Scientist: What surface does this minibinder cover on its target, a GNAT family acetyltransferase from Lachnospiraceae?

The target sequence is: MIDRHSLLALNFYKKSPFTGSDGNMRYRVEKIEFPIPDTEDEKEVKLQATIWPGPFAFAKTDEEKMTRQTADFSEEGLCALVDWLNEKQPEF

The starting binder is: GDEDEEDEFARNLRELEQYMRHFDDEMDKLIEFFKEGRISKDDVEDEFFEYQNQFNGNMDEDDFKDLSDIKRRFDREAQEFERELYRV

In silico complex, binder last:
């Protein structure tokens, strides 16, 4: 089971992704940005968790094996992603 | 205020120490996968560099001098892991 505090504080994700594992489940949590419609320069920021079966790294794993979930860039969003990771972990 | 600046530094330091524990745990897992023949040394090295990049990405450049001790400690642990990898 992944503990919310193991994924550090939200500020970590402003600077880098967080990669880890729980059993055979590999995961990466990261900030994503996408353009706000009808603006040229404004972007919306969200969190995204990606999971895949081990033992290989994110960059070495086929996209078809990956599952993703997004959430708001907030403490509540990060907690929701941890809940999702724990919900999915038994499938691995 | 002064407390706000010290709180931010202390939080950053605690975050980096917590990351170092995470790094140690994940590196132990990678070594096991390698010993089991499930991944190559190149695969381990790629993951190792990714974890290093995540640690280094969280070094506050304005406070780098004050964080030099934890950076030195992390680099030592990373060097020891690399030495272990090339022994197995």
């Amino acid at each position: 089971m992944i503990d919310r505090h193991s994924l550090l504080a939200l500020n970590f994700y402003k600077k880098s992704p967080f990669t880890g594992s729980d059993g055979n489940m590999r995961y990466r949590v990261e900030k994503i940005e996408f353009p706000i419609p009808d603006t040229e320069d404004e972007k919306e920021v969200k969190l995204q968790a990606t999971i895949w079966p081990g033992p290989f790294a994110f960059a070495k794993t086929d996209e078809e094996k990956m599952t993703r979930q997004t959430a708001d860039f907030s403490e509540e969003g990060l907690c929701a992603l941890v809940d999702w990771l724990n919900e999915k972990q038994p499938e691995f | 205020g002064d407390e706000d600046e010290e709180d931010e530094f202390a939080r950053n330091l605690r975050e980096l120490e917590q990351y170092m524990r995470h790094f140690d745990d994940e590196m132990d897992k990678l070594i096991e996968f390698f010993k089991e023949g499930r991944i190559s040394k190149d695969d381990v090295e790629d993951e190792f560099f990714e974890y290093q990049n995540q640690f280094n990405g969280n070094m506050d450049e304005d406070d780098f001098k004050d964080l030099s001790d934890i950076k030195r400690r992390f680099d030592r642990e990373a060097q020891e892991f690399e030495r272990e990898l090339y022994r197995v």

Colleague: Its first two helices and their connecting loop cover a helical stretch near the target's N-terminus, neighbouring strands, and a loop carrying Pro55 and Phe56. All the structures and binding effects here are computed, and none is measured. We compare each design with the reference, the best one so far, beginning with the starting binder.

Scientist: What does E26F do in the binder's first helix?

Colleague: Predicted affinity is far lower. Glu26 rests against target Gly20 and hydrogen-bonds to the backbone and side chain of Ser21. Phenylalanine's ring cannot make those bonds and may be too bulky, though this design has no reliable pose to inspect.

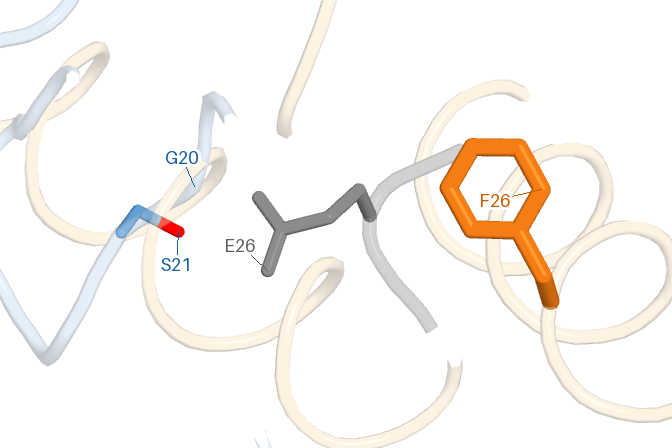
E26F overlaid on the reference pose near target Gly20 and Ser21, with the old side chain gray, the new one orange and target residues blue. The close-ups each come from a single predicted structure, whose polar contacts are dashed; the text counts only contacts that most of the models share.

Scientist: And Q54E, in the second helix?

Colleague: Predicted affinity is about the same. Like glutamine, glutamate lies against target Pro17 and Phe18 and hydrogen-bonds to Thr19. A bond to the Pro17 backbone gives way to one with Ser16, and binder Glu26 loses its bond to the Ser21 backbone. Similar shape probably makes the added charge tolerable.

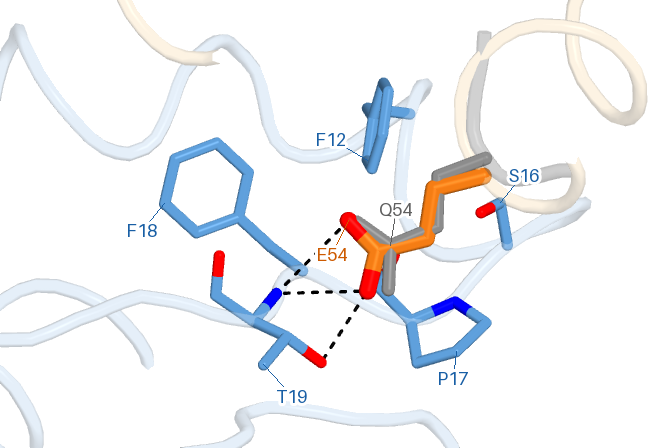
Q54E with target Ser16, Pro17, Phe18 and Thr19.

Scientist: Does lengthening an acid with D46E matter?

Colleague: It leaves predicted binding essentially unchanged. Both acids in this second-helix position form a salt bridge with target Lys60, whose flexible side chain can presumably accommodate either length.

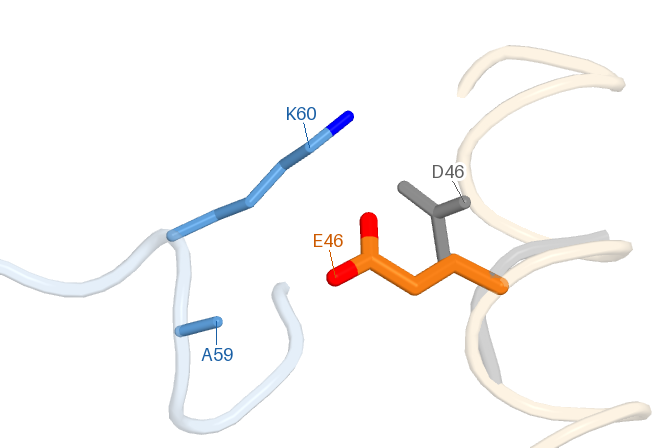
D46E beside target Ala59 and Lys60.

Scientist: What about a flexible side chain at 26, with E26M?

Colleague: That is predicted to weaken binding severely. Again no trustworthy pose emerges. Methionine and phenylalanine differ in shape, but both lack glutamate's carboxylate, which suggests that the site by target Ser21 needs a polar partner.

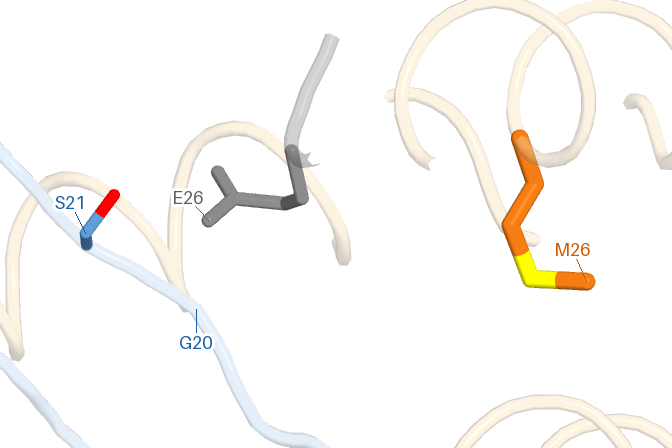
E26M overlaid on the reference pose near target Gly20 and Ser21.

Scientist: How does R38K fare, in the connecting loop?

Colleague: Predicted affinity hardly moves. Arg38 leans on target Pro55, whereas lysine only grazes Pro55 and Phe56. That contact seems to contribute little.

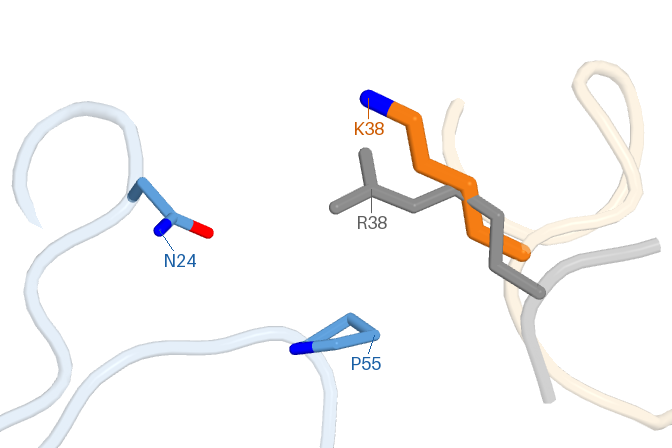
R38K near target Asn24 and Pro55.

Scientist: And removing that charge with R38I?

Colleague: There is no real predicted change. Isoleucine takes over the contact with target Pro55, while binder Glu26 loses its bond to the Ser21 backbone. Position 38 apparently needs neither a positive charge nor a long side chain.

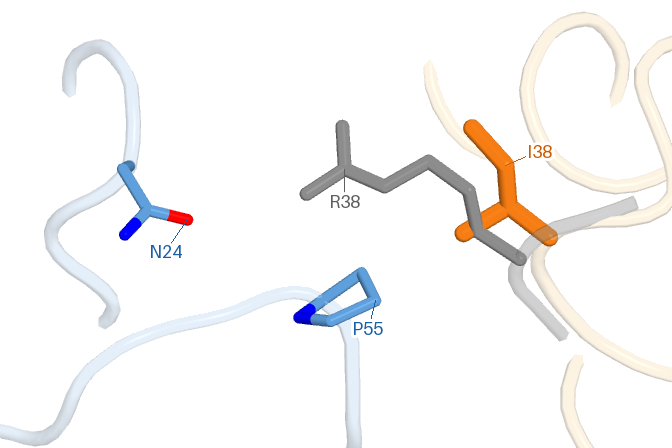
R38I near target Asn24 and Pro55.

Scientist: What happens with E50Q, in the second helix?

Colleague: Predicted affinity drops sharply. Glu50 forms a salt bridge with target Arg28, but neutral glutamine only brushes Arg28 and Thr19. Binder Gln54 also loses contact with target Phe18 and the Thr19 backbone, and binder Glu15 slips off Ala9. Since the shape is so similar, the missing charge is the likely cause.

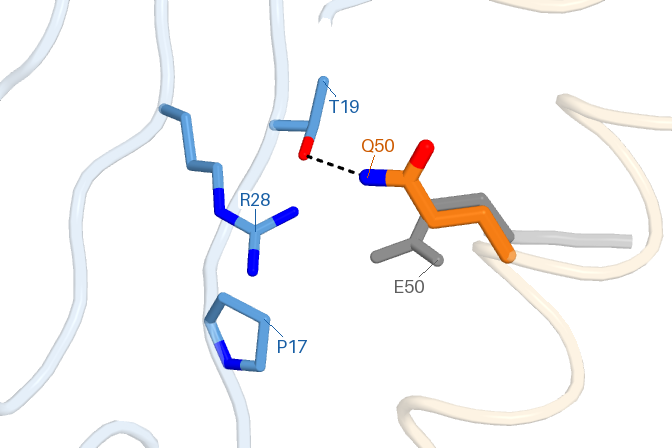
E50Q with target Pro17, Thr19 and Arg28.

Scientist: How about K29Q, in the first helix?

Colleague: Binding is predicted to stay much as it is. Lys29 hydrogen-bonds to the side chain and backbone of target Ser21. Glutamine keeps only the side-chain bond, and binder Glu26 loses its backbone bond there too. A neutral polar group seems sufficient at 29.

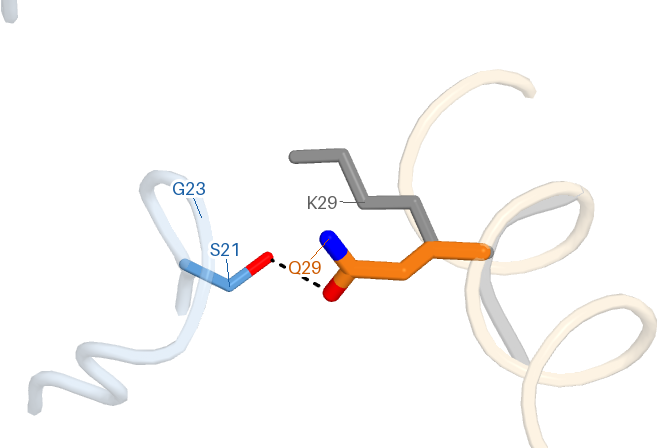
K29Q beside target Ser21 and Gly23.

Scientist: What if that helix has a charge reversal, E15K?

Colleague: Predicted affinity is roughly level with the reference. Glu15 touches target Leu8 and Ala9 and hydrogen-bonds to the Ala9 backbone. Lysine instead lies against Phe12, close to the like charge of the target's own Lys15, and binder Arg38 leaves Pro55. The new contact may offset those drawbacks.

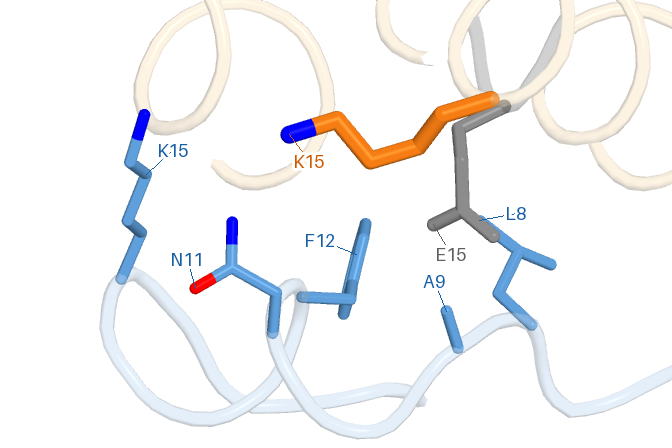
E15K with target Leu8, Ala9, Phe12 and Lys15.

Scientist: What does E47Q do in the second helix?

Colleague: It makes little difference to predicted affinity. Glu47 forms a salt bridge with target Arg26, touches Ala57 and bonds to its backbone. Glutamine still touches Ala57, hydrogen-bonds to Arg26 and finds the Pro55 backbone, while binder Glu50 gains contact with Thr19. Hydrogen bonds can apparently stand in for this salt bridge.

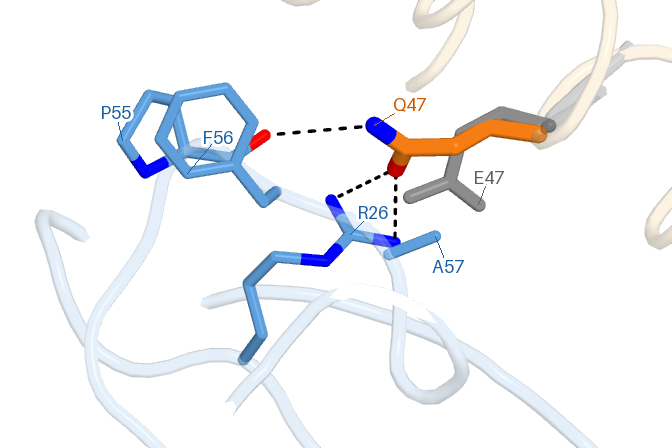
E47Q with target Arg26, Pro55 and Ala57.

Scientist: And D43M, one turn earlier?

Colleague: This is predicted to weaken binding greatly. Asp43 sits against target Phe56 and pairs with Lys60. Methionine preserves the aromatic contact but cannot form the salt bridge. Among other shifts, binder Ile39 loses Phe56 and binder Glu15 loses its packing against Ala9. Charge probably matters here, though the extra bulk could also interfere.

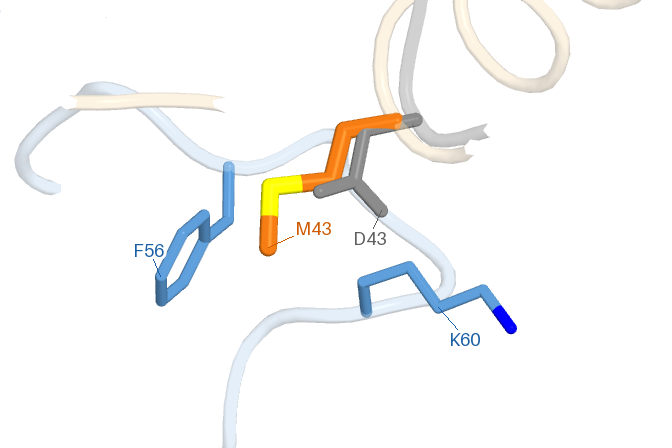
D43M beside target Phe56 and Lys60.

Scientist: What comes of N58Q, further along that helix?

Colleague: Predicted affinity is higher. Glutamine keeps asparagine's contacts with target Phe12 and Lys15 and its hydrogen bond to Ser16, and adds a bond to the Phe12 backbone. The extra methylene plausibly supplies the reach. Binder Gln54 also exchanges its Pro17 bond for one with Ser16. This design becomes the reference.

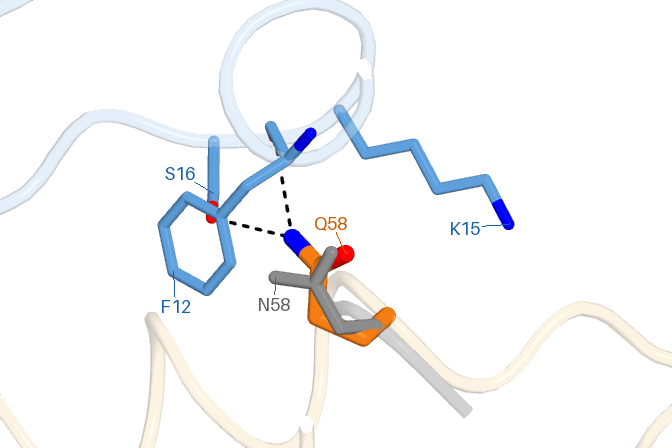
N58Q with target Phe12, Lys15 and Ser16.

Scientist: With Gln58 in place, what does E15D do?

Colleague: It is predicted to strengthen binding. Aspartate touches target Leu8 and Ala9 and bonds to the Ala9 backbone just as glutamate does, so the contacts do not explain the gain. The reference now carries N58Q+E15D.

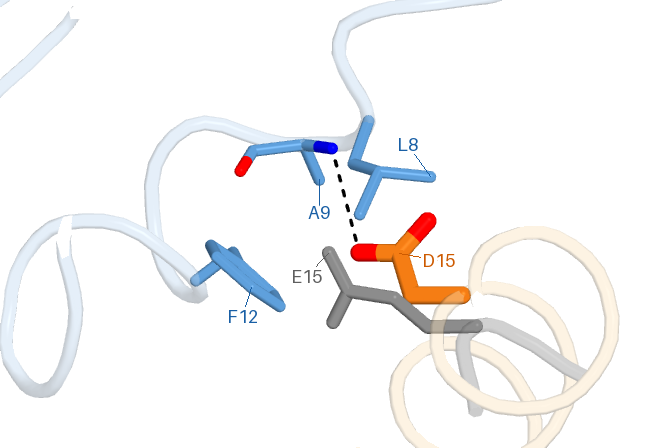
E15D with target Leu8, Ala9 and Phe12.

Scientist: What about removing a hydroxyl in the first helix, with Y19F?

Colleague: Predicted affinity is much lower. Tyr19 nestles among target Leu8, Phe12 and Phe18, and phenylalanine keeps only the first two. Binder Asp15 loses Ala9, and binder Gln58 loses its bond to the Phe12 backbone. The hydroxyl has no evident hydrogen bond to the target, but it may help seat the ring.

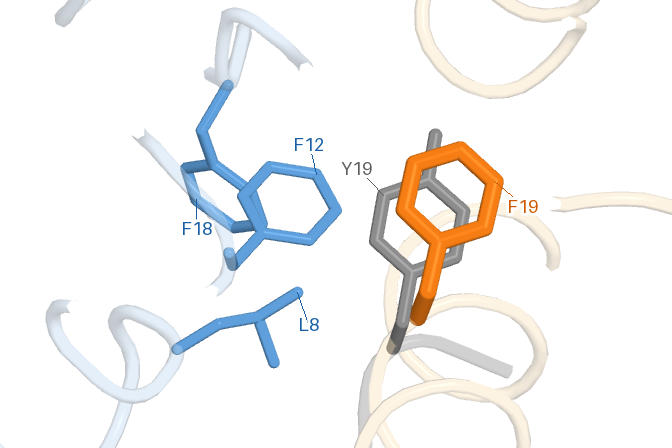
Y19F with target Leu8, Phe12 and Phe18.

Scientist: How does a hydrophobic residue fare at 47, with E47L?

Colleague: It is predicted to weaken binding substantially. Leucine touches target Arg26 and Ala57 but offers neither a salt bridge nor side-chain hydrogen bonds. Binder Asp15 also loses Leu8 and Ala9, despite a few new contacts elsewhere. Since glutamine is tolerated, the requirement at 47 seems to be hydrogen bonding more than charge.

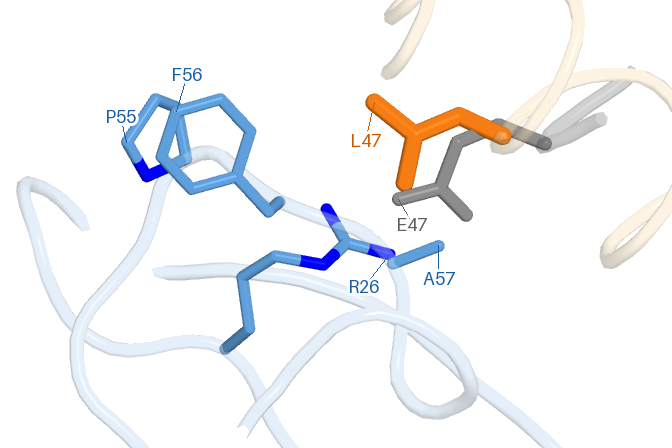
E47L with target Arg26, Pro55, Phe56 and Ala57.

Scientist: And the isomer swap I31L, in the first helix?

Colleague: Predicted affinity falls a long way. Neither residue makes consistent contact with the target, yet binder Asp15 loses target Ala9 and binder Gln54 loses Phe18. The different branching may alter how the binder's helices fit together, although the contacts cannot establish that.

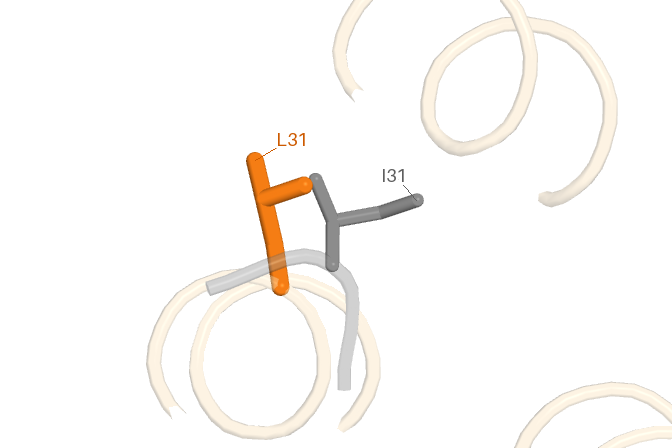
I31L, with no target residue near enough to be drawn.

Scientist: What does N53G do in the second helix?

Colleague: Here predicted affinity is far lower. Asn53 only skims target Ser16, and glycine has no lasting contact. Binder Asp15 loses Leu8 and Ala9, while binder Tyr51 and Phe55 gain contacts with target Thr19 and Phe12, respectively. Glycine tends to destabilize helices, so a looser second helix could account for this rearrangement.

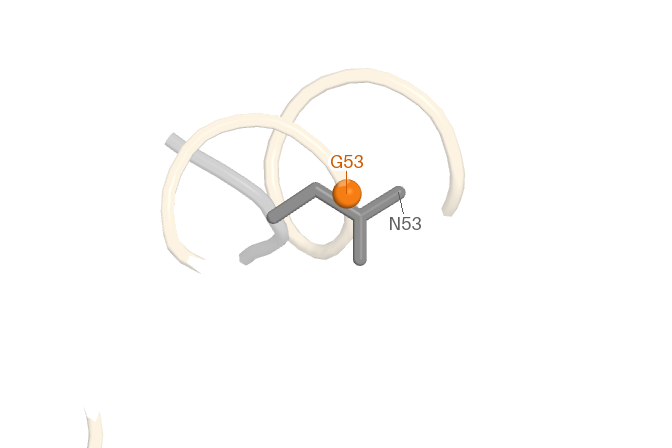
N53G, with no target residue near enough to be drawn.

Scientist: And R11E, early in the first helix?

Colleague: Predicted binding is about unchanged. Arg11 has no persistent target contact, and glutamate picks up one with target Ala9. This peripheral position seems to accept either charge, and the reference stays as it is.

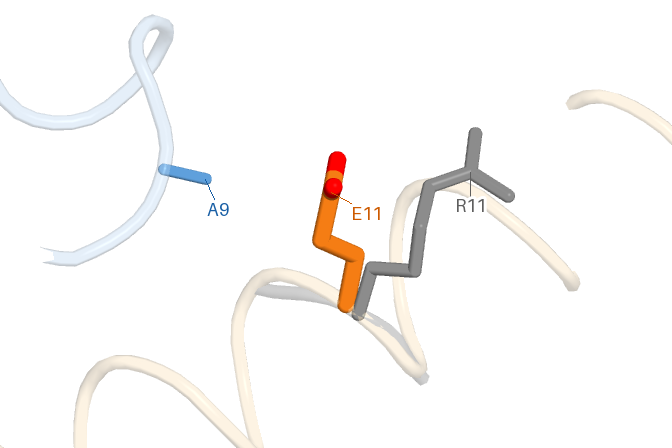
R11E beside target Ala9.

Scientist: Which design is best overall?

Colleague: The one with N58Q+E15D. Its predicted affinity is far higher than the starting binder's, and its interface is modelled with confidence.

Its sequence is: GDEDEEDEFARNLRDLEQYMRHFDDEMDKLIEFFKEGRISKDDVEDEFFEYQNQFNGQMDEDDFKDLSDIKRRFDREAQEFERELYRV

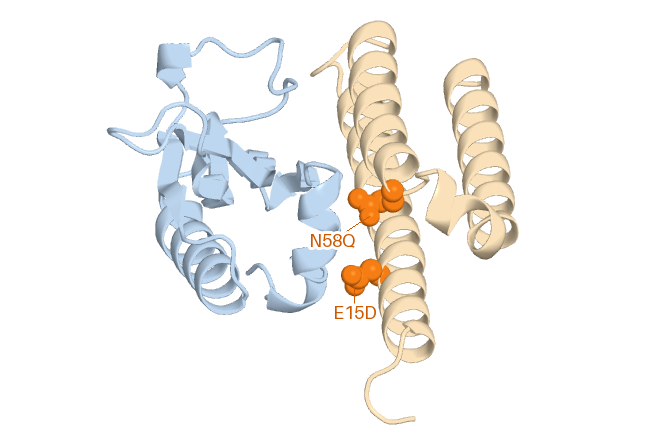
The final complex, with the target pale blue, the binder pale orange and the mutated side chains Asp15 and Gln58 as orange spheres.

Scientist: So what does this target want from a binder?

Colleague: The predictions favor tyrosine at binder position 19, against target Leu8, Phe12 and Phe18, flanked by hydrogen bonds from Asp15 to Ala9 and from Gln58 to Phe12 and Ser16. Across the strands, they favor glutamate at 26 beside target Ser21, and glutamine or glutamate at 54 beside Thr19.

The target's basic residues call for acids at binder positions 43 and 50, facing Lys60 and Arg28, and a hydrogen-bonding side chain at 47, facing Arg26. Either acid serves at 46, and binder positions 11, 29 and 38 have some latitude.

The predictions argue against hydrophobic replacements at 26, 43 and 47, neutralizing Glu50 and removing the hydroxyl of Tyr19. They also favor keeping Ile31 and avoiding glycine at 53, probably because the binder's own shape holds the other contacts in place.